# Side-chain replacements in a nanobody against a DUF4136 protein

The target is a DUF4136 domain-containing protein from Flavobacteriaceae: MKRLFAFASFIFLMLLTSCGGPKAYFDYDQNISFNQFQSFNFYPEMDSGLNQLDEERLKKALTVKLQEEGYTLTEIPDFKINFYTEIFKKQNNNTIGIGVGGGAGAVGGGVSSGVPLGTSKVYMSVTLEFANAIDNELYWQAVVEHKIKENATPEERMLFFTEIVNEALENYPPEE

The starting nanobody, numbered sequentially along its chain: EVQLVESGGGLVQAGGSLRLSCVASGIKEPLKTIAWYRQPPGNERDWVATIRGENKAYADSVKGRFTVSRDNAKNTLYLQMNSLEPEDTATYYCWDKKRKIWGQGTLVTVSS

All structures and binding effects here are computed rather than measured, so they may be mistaken.

1. What does glutamine in place of Lys97, in the binder's CDR3, do? It is predicted to diminish binding, so the starting design remains the parent, the best design so far. Lysine forms a salt bridge with target Glu69 and hydrogen bonds to the backbone of target Leu169 and Glu170, whereas glutamine only grazes Glu69. This acidic patch probably favors a positive charge.

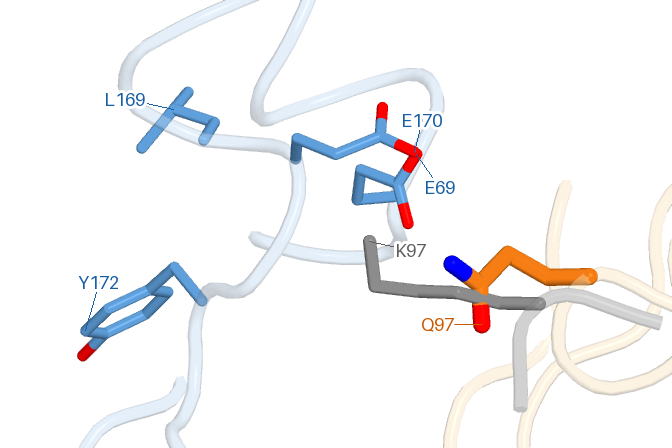
Glutamine (orange) in place of Lys97 (gray), with target Glu69, Leu169, Glu170 and Tyr172 in blue. Each close-up shows one of several predicted models, with close polar atoms joined by dashes; only those that persist from model to model count as bonds in the text.

2. How does the binder fare with asparagine in place of Arg52 in CDR2 and tyrosine in place of Lys100 in CDR3? It is predicted to bind far worse. In the parent, Arg52 hydrogen-bonds to target Gln38 and Tyr71, and Lys100 to target Asn171. The variant cannot be placed reliably on the target, and neither replacement can be blamed separately.

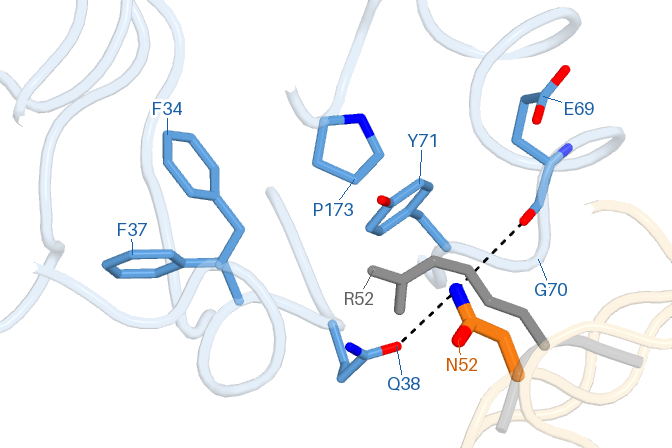
Asparagine in place of Arg52, near target Gln38, Glu69, Gly70 and Tyr71.

3. What about phenylalanine in place of Thr50 in CDR2? This variant underperforms badly in silico. Threonine hydrogen-bonds to the backbone of target Glu68 and lies against Glu68, Glu69 and Gly70. No dependable complex emerges with phenylalanine, whose ring lacks the hydroxyl and may be too large to sit so near the target's main chain.

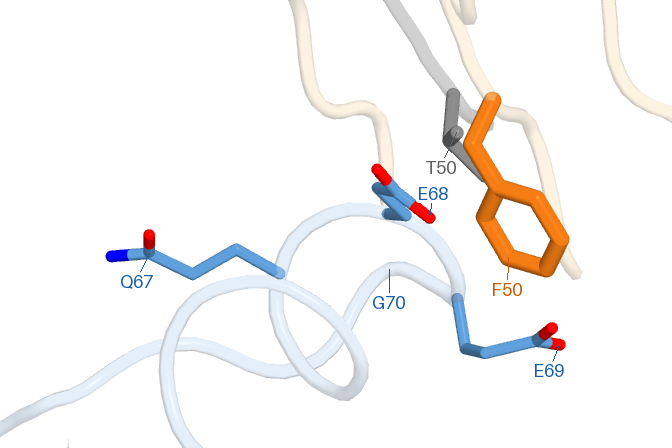
Phenylalanine in place of Thr50, beside target Gln67 through Gly70.

4. What follows from aspartate in place of Asn55 in CDR2? Predicted binding is much worse, and the binder's position becomes uncertain. Asparagine rests against target Gln38 and hydrogen-bonds to it. Aspartate has nearly the same shape, so the likely trouble is its negative charge or its side chain's inability to donate a hydrogen bond.

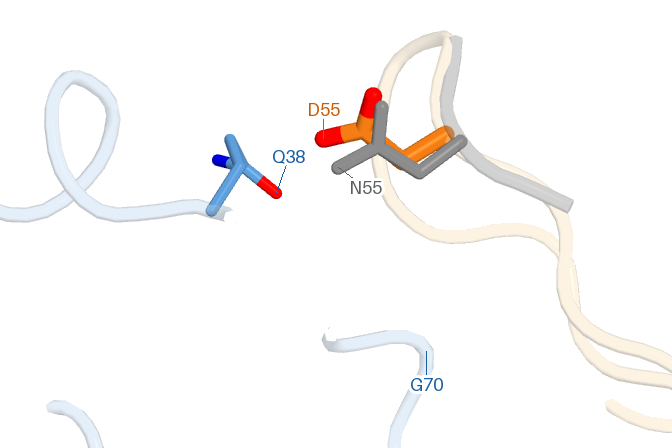
Aspartate in place of Asn55, with target Gln38 and Gly70.

5. How do glutamine in place of Asn55 and arginine in place of Lys100 affect the binder? Together they are predicted to diminish binding sharply. They preserve the amide that meets target Gln38 and the positive charge beside target Glu170, yet give no trustworthy binding arrangement. Side-chain length or shape may matter at either position.

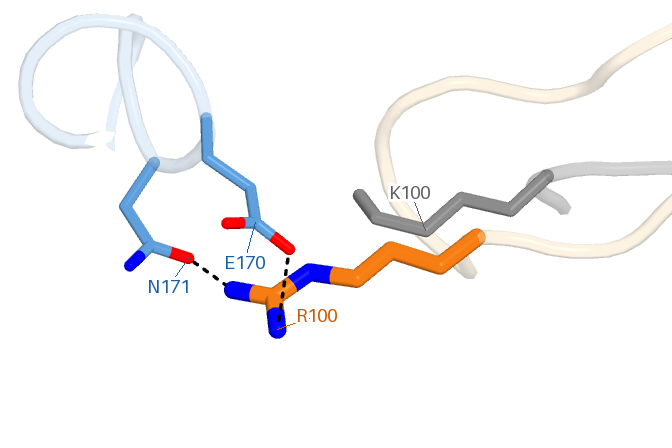
Arginine in place of Lys100, with target Glu170 and Asn171.

6. What happens with aspartate in place of Thr33 in CDR1 and glycine in place of Lys98 in CDR3? The design is predicted to bind far worse, with no settled placement. Thr33 only brushes target Glu69 and Lys98 has no lasting contact, so their contacts explain little. Both replacements make the binder more negative, which may suit this glutamate-rich site poorly.

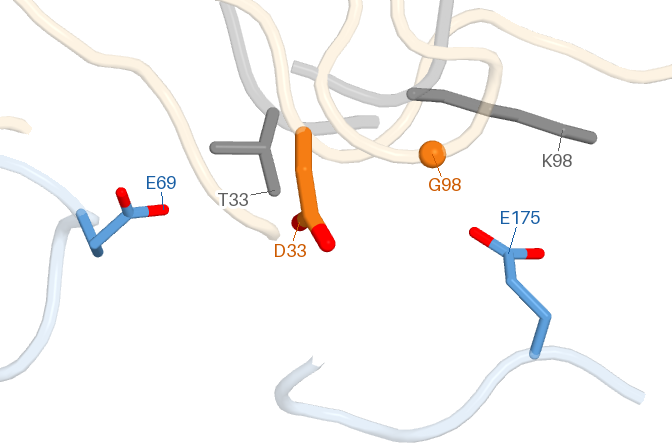
Aspartate in place of Thr33 and glycine in place of Lys98, with target Glu69 and Glu175.

7. What if CDR2 carries tyrosine in place of Arg52 and proline in place of Ala57? In silico, the pair greatly underperforms the parent. Arg52 lies against target Gly70 and Tyr71, while Ala57 skims target Gln67 and Gly70. The new contacts are too uncertain to read, but the lost charge or proline's constraint on the backbone could each contribute.

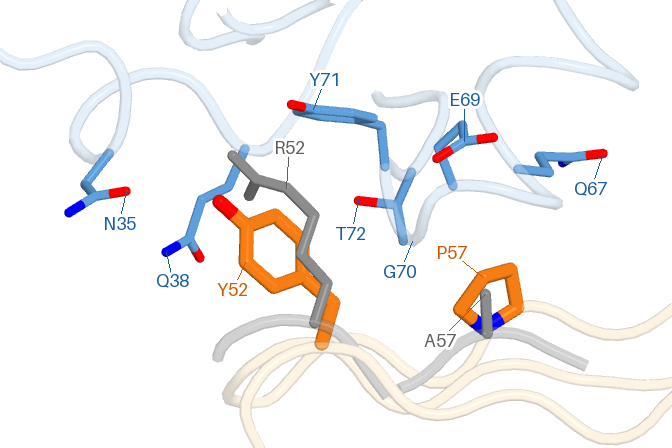
Tyrosine in place of Arg52 and proline in place of Ala57, near target Gln38, Gln67, Gly70 and Tyr71.

8. How does the binder respond to serine in place of Thr33 with aspartate in place of Asn55? Much worse binding is predicted, without a reliable complex. Aspartate, which replaces the amide facing target Gln38, causes a large loss by itself in step 4, so this result says little about serine.

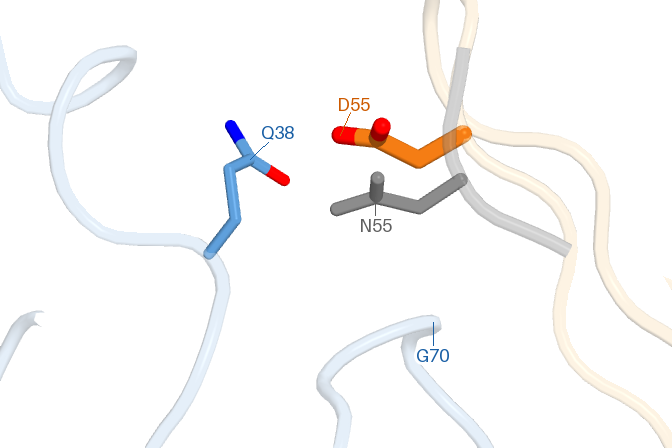
Aspartate in place of Asn55, beside target Gln38 and Gly70.

9. What does threonine in place of Lys32 in CDR1 change? Predicted binding stays about the same, and the parent is kept. Lysine's hydrogen bond to target Asn35 gives way to one from threonine to target Glu176, plausibly an even trade.

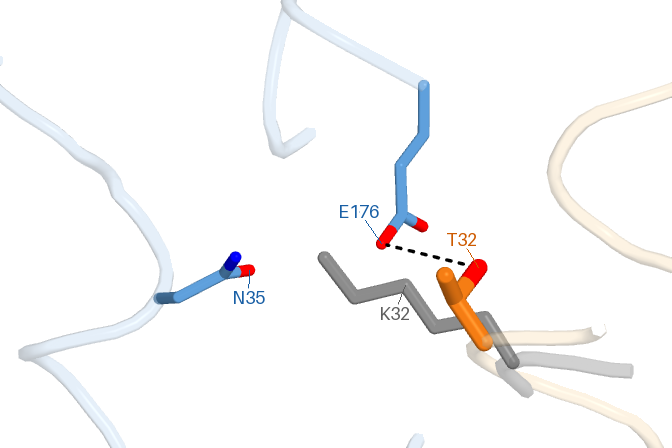
Threonine in place of Lys32, with target Asn35 and Glu176.

10. What about valine in place of Thr33 in CDR1? It is predicted to boost binding, and this variant becomes the parent. Valine, with a methyl where threonine has a hydroxyl, only grazes target Glu69 and Glu176, so the benefit seems indirect. Binder Arg52 gains a salt bridge to Glu69 and a hydrogen bond to its backbone, while binder Asn55 gains one to the backbone of target Gly70. These apparently outweigh the hydrogen bonds lost from both residues to target Gln38, and from binder Lys32 to target Asn35.

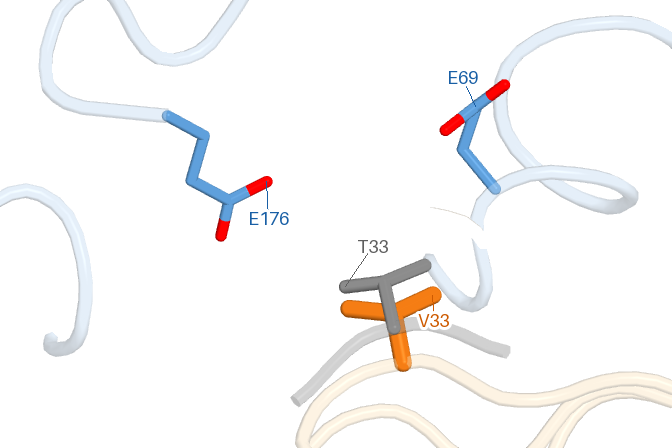
Valine in place of Thr33, with target Glu69 and Glu176.

11. What comes of isoleucine in place of Thr50 and alanine in place of Arg52? The binder underperforms its new parent by a wide margin in silico and has no clear placement. Isoleucine lacks the hydroxyl for the backbone of target Glu68, and alanine cannot make arginine's salt bridges to target Glu69 and Glu176. Either loss could be responsible.

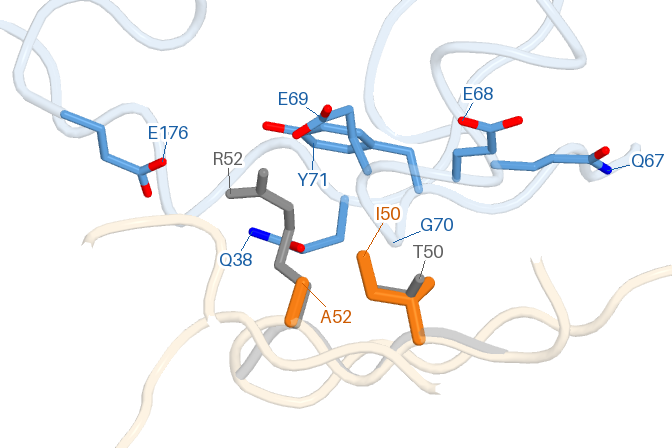
Isoleucine in place of Thr50 and alanine in place of Arg52, laid onto the parent's pose near target Glu68, Glu69, Tyr71 and Glu176.

12. How does CDR2 take valine in place of Arg52 and leucine in place of Ala57? The combination is predicted to diminish binding greatly, leaving the interface unresolved. Valine offers neither arginine's reach nor its charge. Binder Ala57 now sits against target Gln67 and Gly70, where leucine might also be crowded.

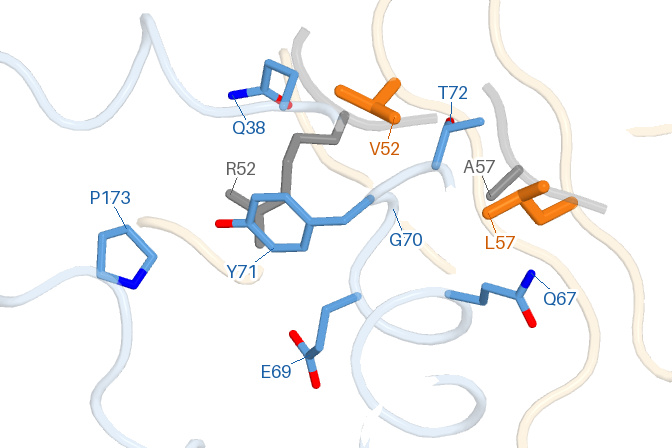
Valine in place of Arg52 and leucine in place of Ala57, near target Gln67, Glu69, Gly70 and Tyr71.

13. What if the binder has lysine in place of Arg52 and glutamine in place of Lys97? It is predicted to bind far worse. Lys52 hydrogen-bonds to target Gln38 and touches Gly70, but lacks arginine's salt bridges and its bond to target Tyr71. Gln97 makes a hydrogen bond to target Glu69 instead of a salt bridge. Gains elsewhere, including a salt bridge from binder Asp60 to target Lys60, apparently cannot compensate.

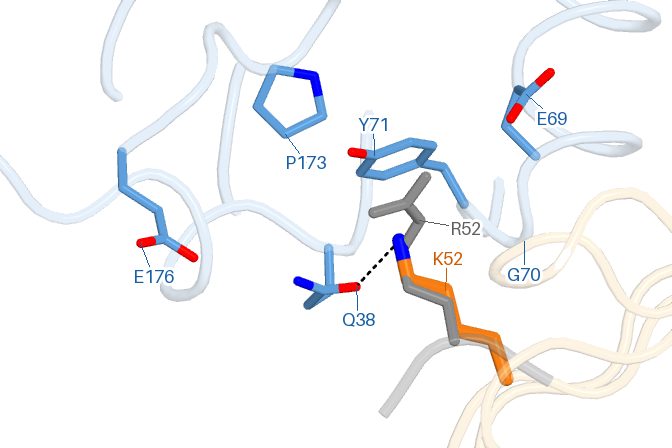
Lysine in place of Arg52, with target Gln38, Glu69, Gly70, Tyr71 and Glu176.

14. What is the effect of tyrosine in place of Arg52 with serine in place of Ala57? This binder underperforms severely in silico, and its contacts cannot be assigned. Step 7 shares the tyrosine and the outcome, which casts suspicion on losing arginine beside target Glu69, though neither step isolates that replacement.

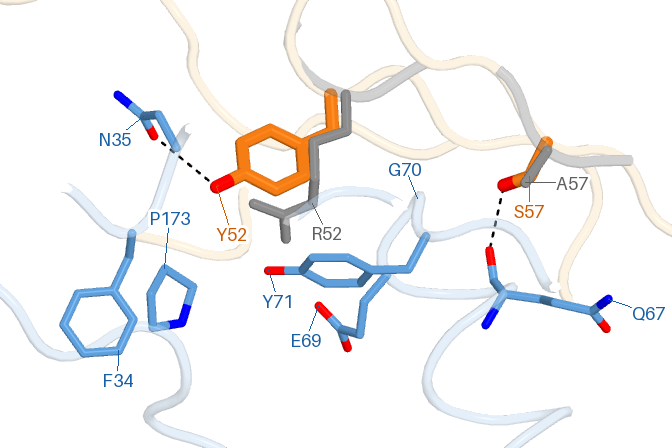
Tyrosine in place of Arg52 and serine in place of Ala57, near target Gln67, Glu69, Gly70 and Tyr71.

15. How does glutamine in place of Thr50 fare in CDR2? Binding is predicted to be far worse, with no convincing fit to the target. Glutamine can form hydrogen bonds, so polarity alone seems insufficient. Bonding to the backbone of target Glu68 probably calls for a short side chain.

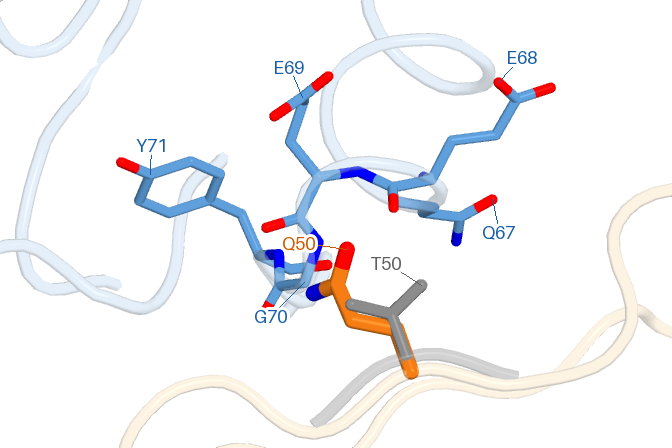
Glutamine in place of Thr50, laid onto the parent's pose beside target Gln67 through Tyr71.

16. What do serine in place of Thr50 and leucine in place of Lys56 do in CDR2? They are predicted to diminish binding. Serine keeps the hydrogen bond to the backbone of target Glu68 but loses the close fit against Glu68 and Gly70. Leucine, like lysine, hardly reaches target Thr72. Threonine's missing methyl is a plausible cause, although serine is not tested alone.

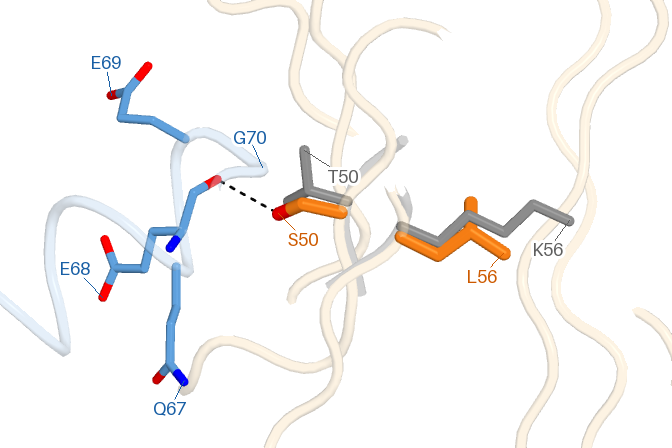
Serine in place of Thr50 and leucine in place of Lys56, with target Gln67 through Gly70.

17. What happens with arginine in place of Asn55? The variant is predicted to bind much worse. Arginine still leans on target Gln38 but loses asparagine's hydrogen bonds to the backbone of Gln38 and Gly70. Binder Thr50 and Ala57 also lose their packing against Gly70, suggesting that the longer side chain unsettles CDR2.

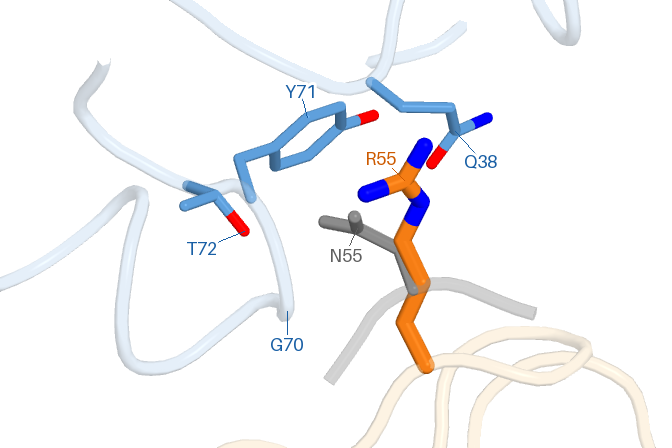
Arginine in place of Asn55, with target Gln38, Gly70, Tyr71 and Thr72.

18. What about methionine in place of Ile34 in CDR1 and isoleucine in place of Lys56 in CDR2? The pair outperforms the parent in silico, and both are kept. Their own contacts do not explain why: before and after, position 34 has no stable target contact and position 56 only brushes target Thr72. Binder Tyr37 gains packing and a hydrogen bond with target Glu68, and binder Thr50 settles against target Glu69, so either replacement may subtly adjust how the binder sits.

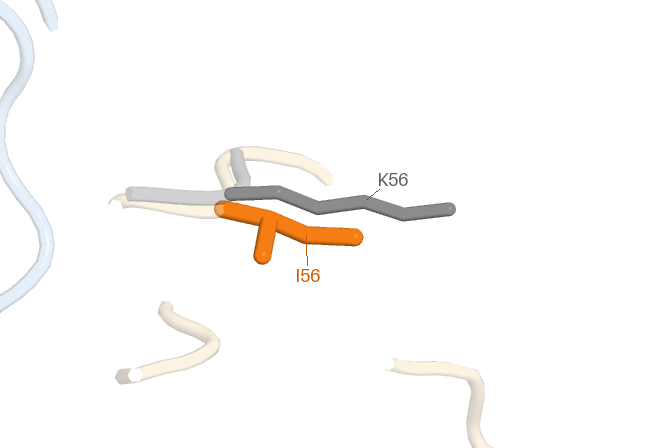
Isoleucine in place of Lys56, with no target residue near enough to draw.

The best design overall carries valine in place of Thr33, methionine in place of Ile34 and isoleucine in place of Lys56. Its interface is modelled with confidence, and it is predicted to bind far better than the starting design.

Its sequence is: EVQLVESGGGLVQAGGSLRLSCVASGIKEPLKVMAWYRQPPGNERDWVATIRGENIAYADSVKGRFTVSRDNAKNTLYLQMNSLEPEDTATYYCWDKKRKIWGQGTLVTVSS

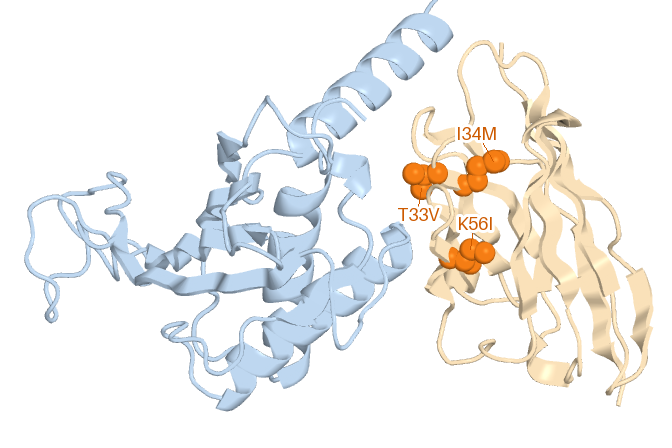
The whole final complex, with the target pale blue, the binder pale orange and the side chains that differ from the start as orange spheres.

The predictions favor a binder that fits closely along target Gln67 through Tyr71 and brings positive charge to target Glu69. Binder Arg52 and Lys97 both form salt bridges with that glutamate, and Arg52 also reaches target Tyr71 and Glu176. Every variant lacking Arg52 is predicted to bind far worse, although each carries a second replacement.

Against the target's backbone, short polar side chains are favored: threonine at binder position 50 for Glu68, and asparagine at 55 for Gly70. Binder Ala57 adds a compact contact, while framework Tyr37 and Trp47, never varied, set aromatic rings against target Glu68.

The predictions argue against longer or bulkier side chains at binder positions 50 and 55, aspartate at 55, and removing the positive charges that face target Glu69. The predicted gains come instead from hydrophobic replacements at positions with little or no target contact, which leave the main contact residues in place.